# A nanobody against the strand surface of a DUF1573 domain

The surface covered by this nanobody was a stretch of β-strands and adjoining loops on a bacterial DUF1573 domain-containing protein, where aromatic and polar side chains lay together. All structures and binding effects described here were computed, and none was measured.

Target sequence: MKRMMFLMLLAFTFTVVSAKKYPVIKFEKTVIDFGTFSQDEPVQKAIFKFTNVGDSKLVINYVHTSCGCTVAEYTKDFISPGGTGQIVVTYNGSGKMPGEFKRYVQVFTNCKDELSRIFIKGYMSAAKKE

Starting nanobody: EVQLVESGGGLVQTGDSLRLSCAASGSIPGVEASAWFRQAPGKQRELVARVSDDGSTEYADFAKVRFTISRDTAKQTVYLQMSSLRPEDTAVYYCAVFVEPGAYWGQGTQVTVSS

Computed backbone of the complex, before any changes:
């Protein structure tokens, strides 16, 4: 009886493995449509609001736009879990062909999947004569 | 599979110059921009300089005077000329080439600037 009780008190060893914590960027919208606008008013802005729904601080490292017609401004500071930020995308249709367009914006972050894509689109009607 | 290979890093002293090179192992169609990024210990990766396919450039504030990005499209090579190096420039420097839908990244080259 005492020997069996002593053997039953052998401790189980276990290894604690900590999982790496990542931020997670969640956009309210990933596509913003300007609708129809005239080339007489060629500058259009879209605001892409997002929340860090992950477990660590979020940073936007860089935002790449596919052409000089598209410029992005973004939250530079880190965003704590539950915090919010934004990316402001400006499209300038001056010197572009009238018609339908869709432009992607590549968002590079410290998330586990480092690349997120957001889009602007619209239809620019031709400028009226003089 | 196309790879980007950085070279030209190393250990230098404050005030020294270095030229970083980034060569592609093959043809990359549809290049929109080429860039250099850096990541210092305990810091996030940050843009150093970018050159777009139309030749326009963008520099981080710390790089505007001291660094020059250039590209040789015939050799598919992008360069970063760094001058007046400071200890705070110590980082791993990464080459990037932007295309649709993403980017190619190099493995990085270490630059260490001693006092």
């Amino acid at each position: 009886m005492k020997r069996m009780m002593f053997l039953m008190l052998l401790a189980f060893t276990f290894t604690v493995v900590s999982a790496k914590k990542y931020p997670v960027i969640k956009f309210e919208k990933t596509v913003i449509d300007f609708g129809t606008f005239s080339q007489d008013e060629p500058v259009q802005k879209a605001i892409f609001k997002f929340t860090n729904v992950g477990d660590s601080k979020l940073v936007i490292n860089y935002v790449h736009t596919s052409c000089g017609c598209t410029v992005a401004e973004y939250t530079k500071d880190f965003i704590s879990p539950g915090g919010t930020g934004q990316i402001v995308v400006t499209y300038n249709g001056s010197g572009k062909m009238p018609g339908e367009f869709k432009r992607y914006v590549q968002v590079f972050t410290n998330c586990k999947d480092e690349l997120s894509r957001i889009f602007i689109k619209g239809y620019m009607s031709a400028a009226k004569k003089e | 599979e196309v790879q980007l290979v950085e070279s030209g890093g190393g250990l230098v002293q404050t005030g020294d110059s270095l030229r970083l090179s980034c060569a592609a192992s093959g043809s990359i169609p549809g290049v929109e921009a080429s860039a250099w990024f850096r990541q210092a210990p305990g810091k996030q990766r940050e843009l150093v300089a970018r050159v777009s396919d139309d030749g326009s450039t963008e520099y981080a504030d710390f790089a505007k005077v001291r660094f020059t990005i250039s590209r040789d499209t015939a050799k598919q090579t992008v360069y970063l000329q760094m001058s007046s190096l400071r200890p705070e420039d110590t980082a791993v420097y990464y080459c990037a080439v932007f295309v649709e839908p993403g980017a190619y990244w190099g493995q990085g080259t270490q630059v260490t600037v001693s006092s």

Residues were numbered sequentially along each chain, without an antibody numbering scheme. Each round altered the binder and compared the result with the current lead, at first the starting design.

## CDR1 and CDR3 over the target's aromatic residues

The first round introduced F98Y in CDR3, and in simulations of the complex the variant was predicted to bind far less favorably than the starting design. Binder F98 had rested against target Y62, H64 and F108, whereas the tyrosine variant could not be placed reliably. The added hydroxyl may have been hard to accommodate among these rings.

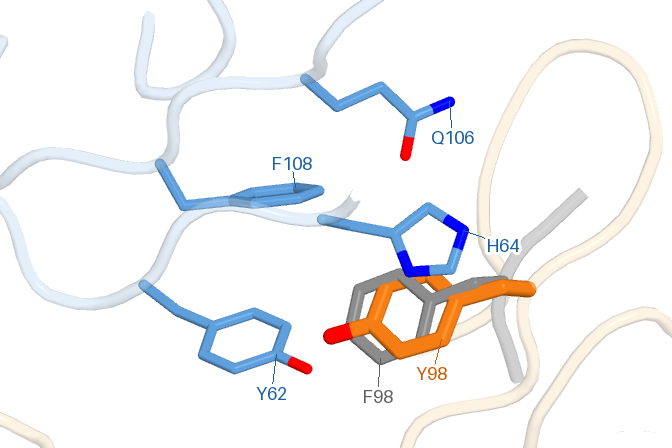
F98Y laid onto the earlier pose, with the old side chain gray, the new one orange and target Y62, H64, Q106 and F108 blue. Throughout, dashed lines are the polar contacts of just the one model drawn; only those that persist from model to model count as bonds in the text.

What E32T/E100Y produced was weaker predicted binding. In CDR1, E32 had hydrogen-bonded to target H64 and Y104 and leaned on S66, while E100 in CDR3 had packed against target Y104 and formed a salt bridge with R117. The variant lacked both carboxylates and had no dependable pose, and the loss could not be assigned to either change alone.

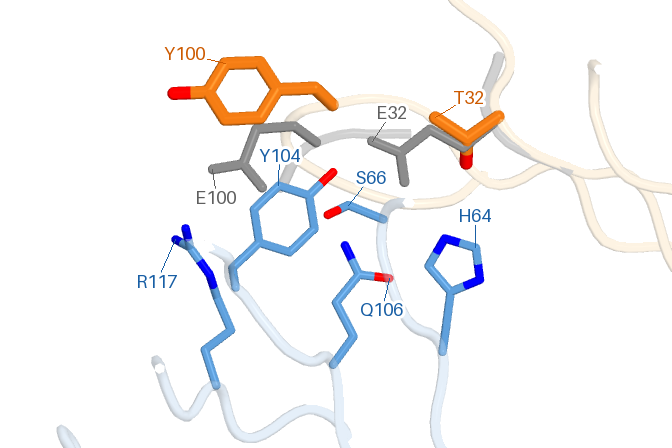
E32T/E100Y laid onto the earlier pose, with target H64, S66, Y104, Q106 and R117.

With A33L introduced in CDR1, the predicted affinity fell sharply. The alanine had only grazed target H64, and the leucine variant found no convincing placement. There was probably too little room for a branched side chain.

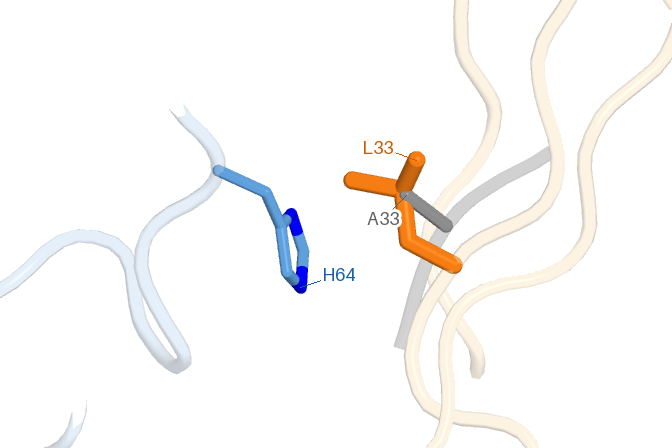
A33L beside target H64.

For the binder carrying V99T in CDR3, the modelled association was favored over the starting design, and this variant became the current lead. Threonine kept the valine's backbone hydrogen bond to target Q106, but the neighboring contacts rearranged. The backbone bonds from binder P101 and G102 to Q106 were lost, as was the salt bridge from E100 to target R117. Instead, the E100 backbone bonded to Q106 and the P101 backbone to R117. Threonine has nearly the shape of valine, so its hydroxyl may have acted by resettling the loop.

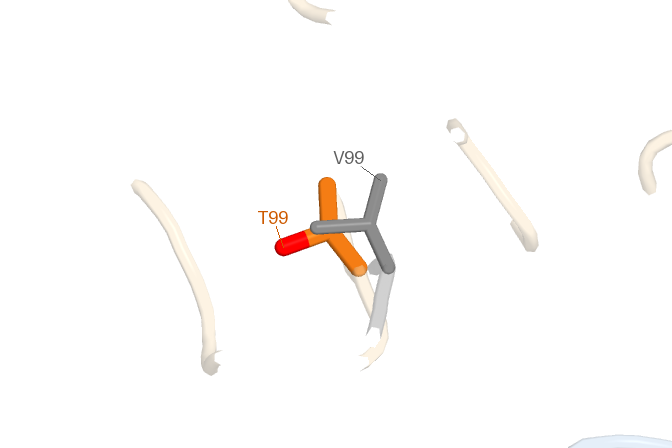
V99T, with no target residue close enough to be drawn.

## CDR2 and the target's Y62

The predicted outcome for S52E, against the current lead, was a wash, and the change was not kept. The serine had made no stable contact, and the glutamate merely brushed target G68, with no evident partner for its charge.

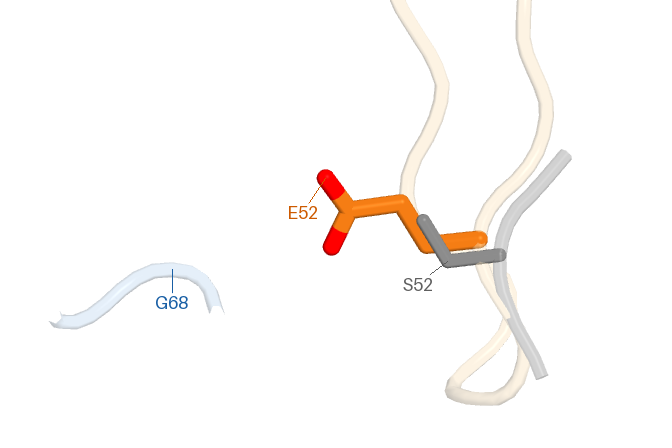
S52E near target G68.

In simulations, the R50L variant was predicted to bind about as favorably as the current lead, which retained its arginine. A hydrogen bond to target Y62 gave way to leucine packing against the same residue. A tyrosine offers both a hydroxyl and a ring, and in this pose the two kinds of contact appeared to be of similar value.

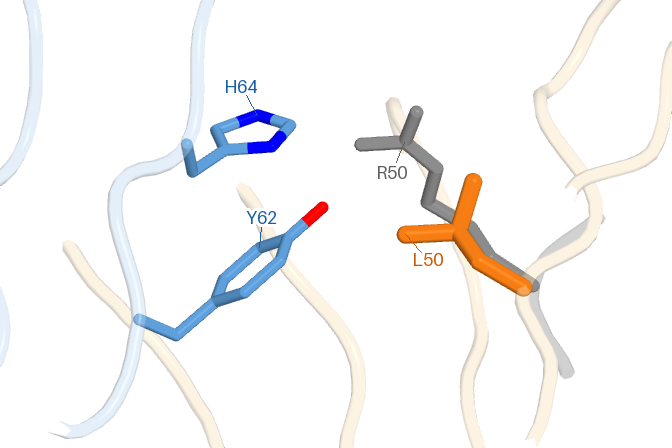
R50L beside target Y62 and H64.

## The CDR3 tip and position 32 of CDR1

G102S, in CDR3, produced weaker computed binding. Glycine and serine alike lay at the fringe of target Q106, L115 and R117, and the binder's E100 even gained a backbone hydrogen bond to target Y104. The contacts did not account for the loss.

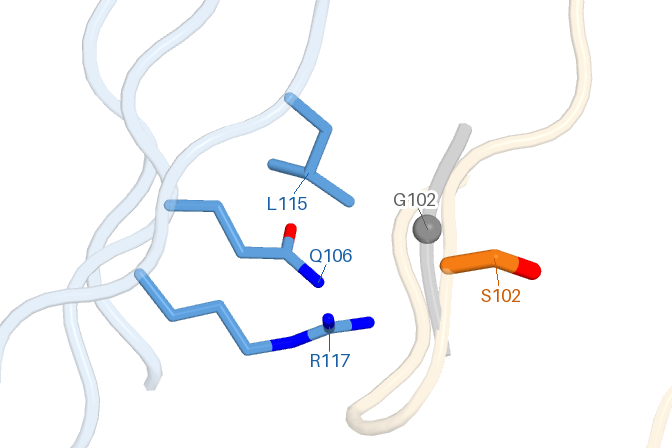
G102S near target Q106, L115 and R117.

With E32H/P101V introduced, the predicted affinity rose, and the double variant became the current lead. Where E32 had bonded to target H64 and Y104, the histidine bonded to H64 and Q106 and also packed against H64, as a ring with polar nitrogens can. V101 lacked the proline's backbone bond to target R117 and only skimmed L115.

The binder also shifted on the surface. Its A33 came to rest on target Y62, its F98 reached target N61, and its E58 formed a salt bridge with target K76. In exchange, binder F37 left Y62, F98 left H64, and T99 lost its backbone bond to Q106. Because the changes came together, the gain belonged to the pair.

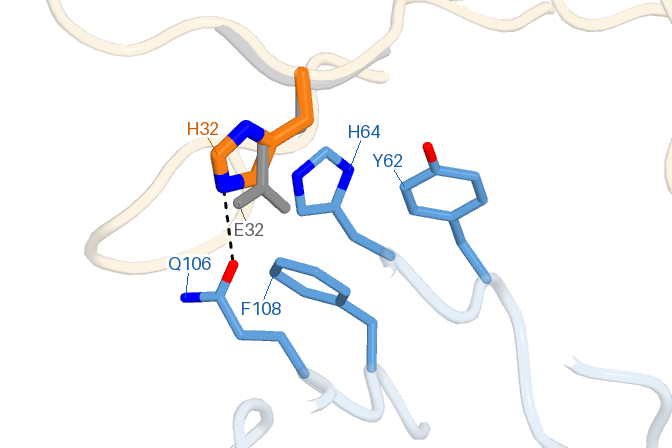
E32H, with the old binder laid onto the new pose, and target Y62, H64, Q106 and F108.

For the binder carrying V101I, the modelled association was on par with the current lead, and valine stayed. Both side chains made only glancing contact with target L115, so the extra carbon apparently had little to pack against.

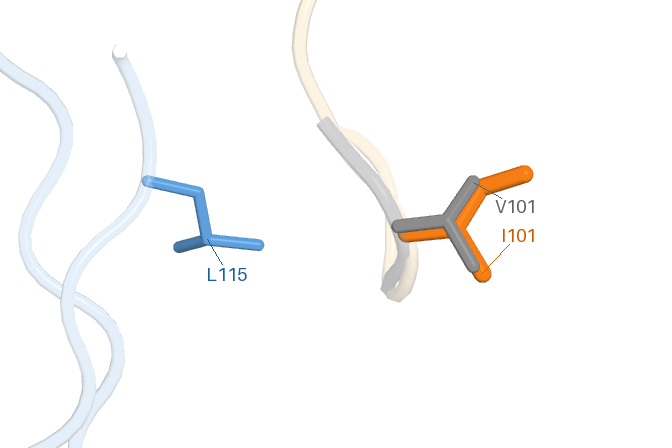
V101I near target L115.

The predicted outcome for H32S was a large loss. Serine still hydrogen-bonded to and packed against target H64, but it lacked the histidine's bond to Q106. This single change suggested that the lead depended on a side chain large enough to span both target residues.

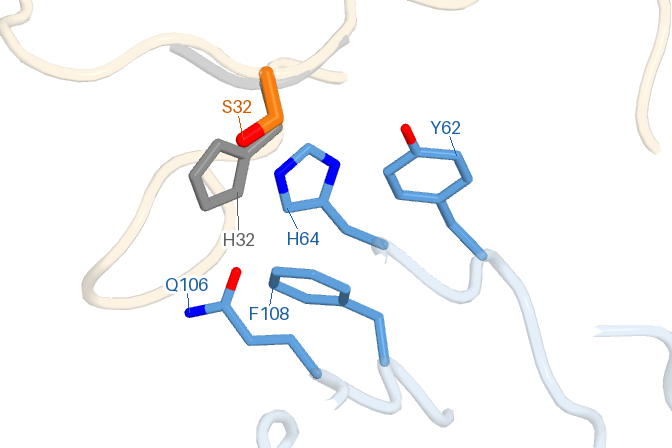
H32S with target Y62, H64, Q106 and F108.

## CDR3 along the target's F108

In simulations, the G102D variant was predicted to bind far less favorably than the current lead. The glycine had sat at the edge of target F108 and L115, and with aspartate no trustworthy pose emerged. A carboxylate close to these nonpolar side chains was plausibly costly, since it would shed water without gaining a partner.

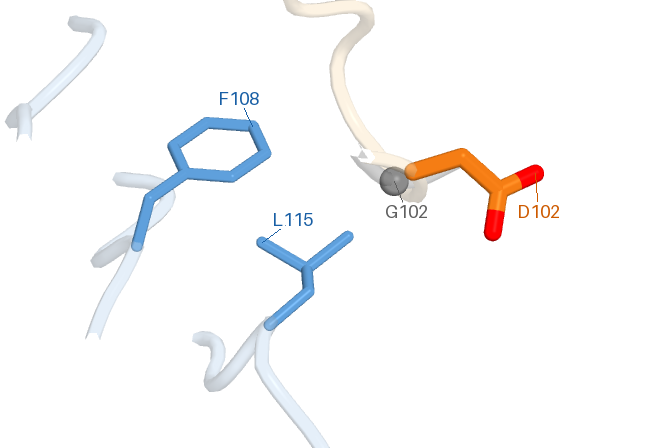
G102D laid onto the earlier pose, near target F108 and L115.

What A103F produced was much weaker predicted binding. The phenylalanine kept the alanine's packing on target F108 and extended to E114, but the binder's framework W105 lost its contact with target N61. The larger ring may have wedged this part of the interface apart.

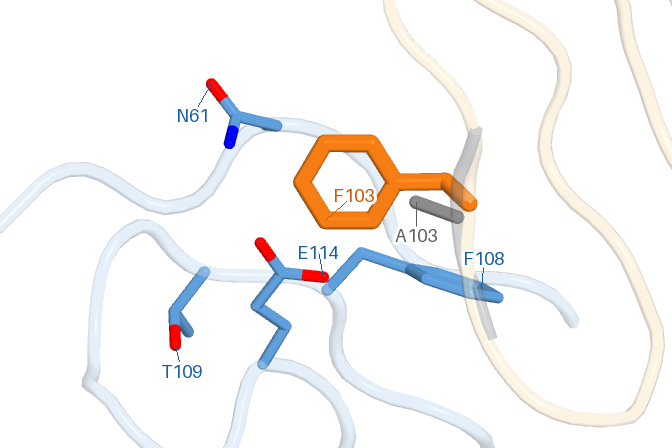
A103F with target N61, F108, T109 and E114.

With F98M introduced, the computed affinity fell. Methionine kept the packing on target Y62 and F108 but not on N61. Binder W105 also left N61, although H32 gained contact with F108. Taken with F98Y, this suggested a preference for a flat, wholly nonpolar ring, which a flexible chain only partly imitated.

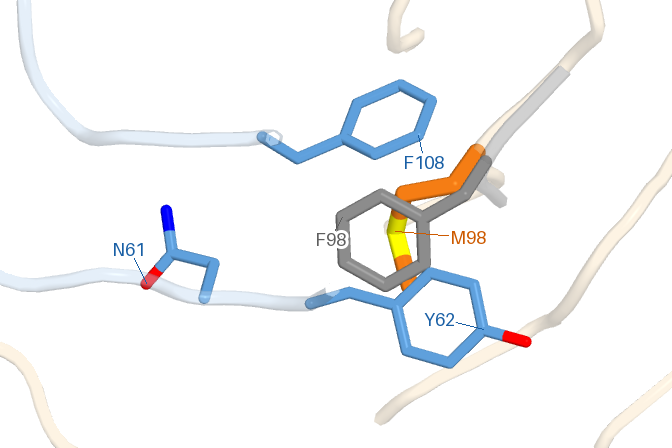
F98M with target N61, Y62 and F108.

## CDR2 in the shifted pose

For the binder carrying R50L, now made in the background containing H32 and V101, the modelled association was favored, and the variant became the current lead. In this pose the arginine had only packed against target Y62, without its earlier hydrogen bond. Leucine preserved that packing, and binder H32 gained contact with Y62, while W105 lost contact with target N61. With no hydrogen bond left to sacrifice, a nonpolar side chain probably suited the ring better, which would explain why the same change had earlier been neutral.

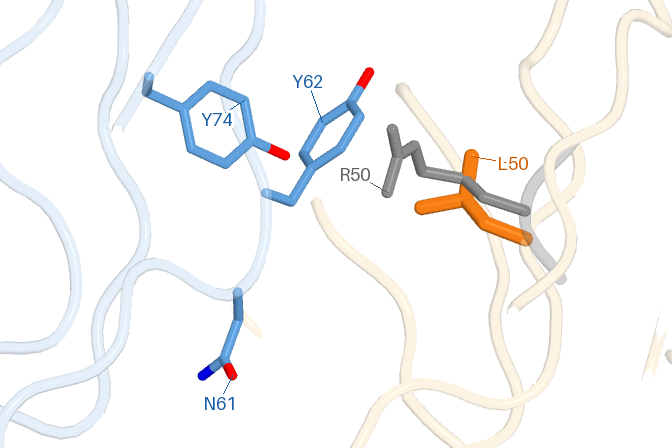
R50L with target N61, Y62 and Y74.

## The CDR loops around the target's Q106

The predicted outcome for T99L was a large loss. The threonine had lightly touched target Q106 and F108, and the leucine reached only Q106. The pose moved, and binder H32 came away from target Y62. So slight a direct contact suggested that position 99 mattered mainly through the shape of the loop.

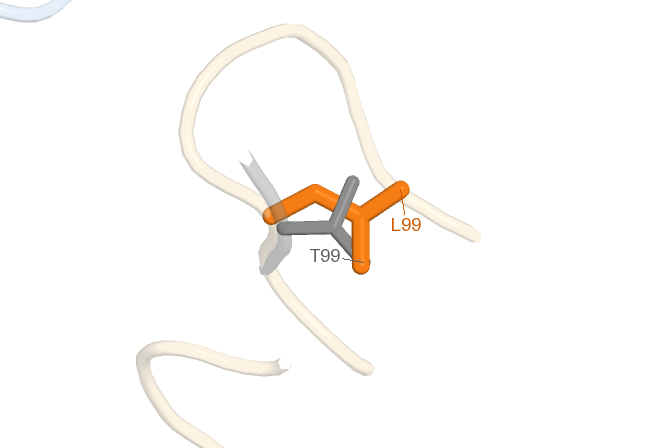
T99L, with the old binder laid onto the new pose and no target residue close enough to be drawn.

In simulations, the T99E variant was predicted to bind less favorably than the current lead. Glutamate made the same faint contacts with target Q106 and F108 as threonine, so these did not explain the result. Across the residues tried here, a compact, β-branched side chain with a hydroxyl seemed to suit the loop best.

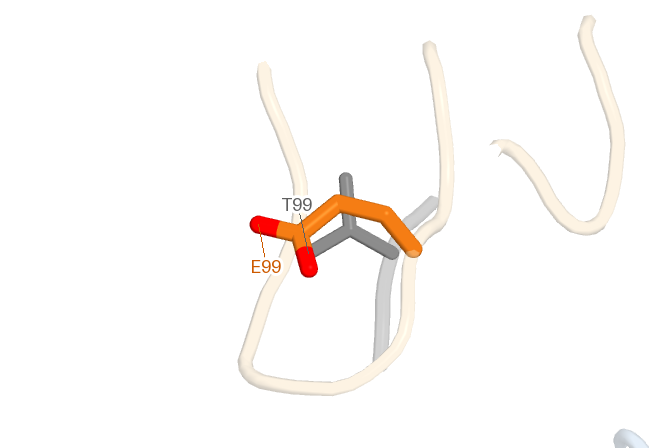
T99E, with no target residue close enough to be drawn.

G102M left the predicted binding essentially unaltered and was not carried forward. Like glycine, methionine stayed at the margin of target F108 and L115. Its tolerance argued against a simple size limit and hinted that polarity had been the difficulty with serine and aspartate, although each was tested in a different background.

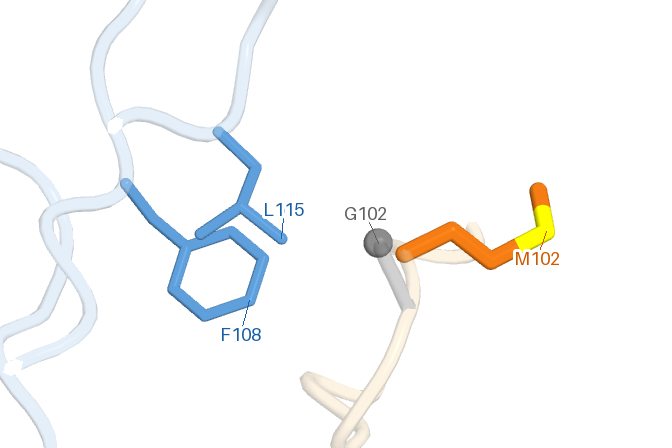
G102M near target F108 and L115.

With H32D/G102D introduced, the predicted affinity fell steeply. D32 hydrogen-bonded to target H64 and Y104 but lacked the histidine's bond to Q106 and its packing on Y62 and H64. D102, in place of the glycine's faint contacts, formed a backbone bond to target Q106 and a salt bridge with R117.

The pose shifted as well. Binder R45 paired with target E114, F98 returned to H64, and the T99 backbone bonded to Q106. Meanwhile binder A33 left target Y62, F37 left N61, and the E58 salt bridge to K76 broke. The new charge pairs evidently did not compensate. Either change could have contributed, since replacing H32 and introducing D102 had each been costly in earlier rounds.

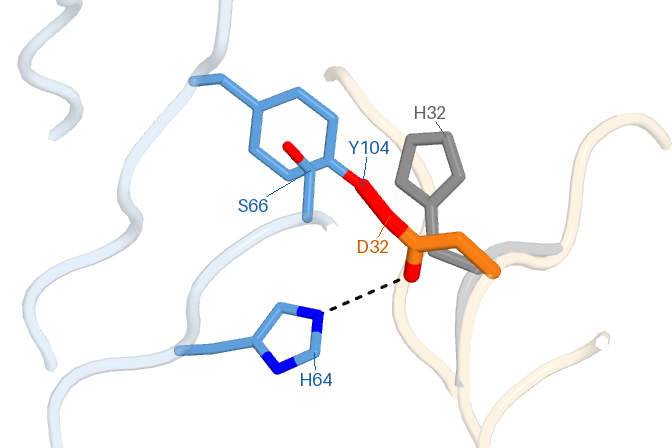
H32D, with the old binder laid onto the new pose, and target H64, S66 and Y104.

## The interface as a whole

The best design overall carried E32H/R50L/V99T/P101V. It was predicted to bind far better than the starting nanobody, with a confidently modelled interface.

Final nanobody: EVQLVESGGGLVQTGDSLRLSCAASGSIPGVHASAWFRQAPGKQRELVALVSDDGSTEYADFAKVRFTISRDTAKQTVYLQMSSLRPEDTAVYYCAVFTEVGAYWGQGTQVTVSS

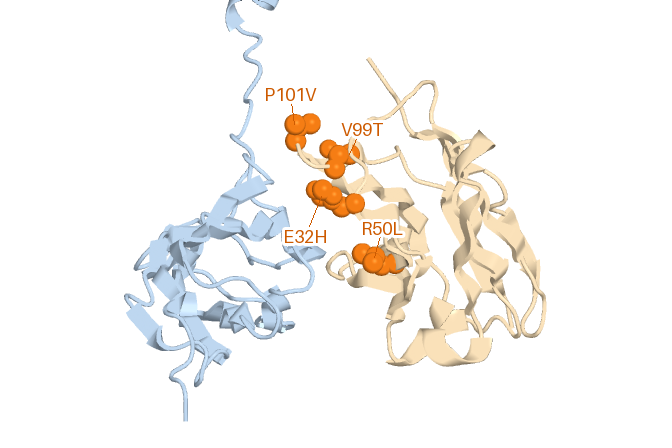
The whole final complex, with the target pale blue, the binder pale orange and the side chains that differ from the start as orange spheres.

The predictions favored a binder that gathered closely around the target's Y62, H64, Q106 and F108. At the center, they favored histidine at binder position 32, bonding to H64 and Q106 and packing on Y62 and H64, and phenylalanine at 98, lying against N61, Y62 and F108. Once the pose had shifted, leucine at 50 was preferred against Y62. Alanine suited both 33, on Y62, and 103, on F108. In the CDR3 loop, threonine was preferred at 99, valine or isoleucine served at 101, and glycine or methionine at 102.

Further contacts in the final model were not tested individually. Binder E100 packed on and hydrogen-bonded to target Y104 while its backbone bonded to Q106 and R117, and binder E58 paired with target K76. From the framework, F37 rested on target N61, Q44 packed on K57 and F78, and W105 hydrogen-bonded to E114.

The predictions disfavored bulk at binder positions 33 and 103, serine at 32, tyrosine or methionine at 98, leucine or glutamate at 99, and serine or aspartate at 102. They gave no reward for new salt bridges when these came at the expense of the packing around the target's Y62.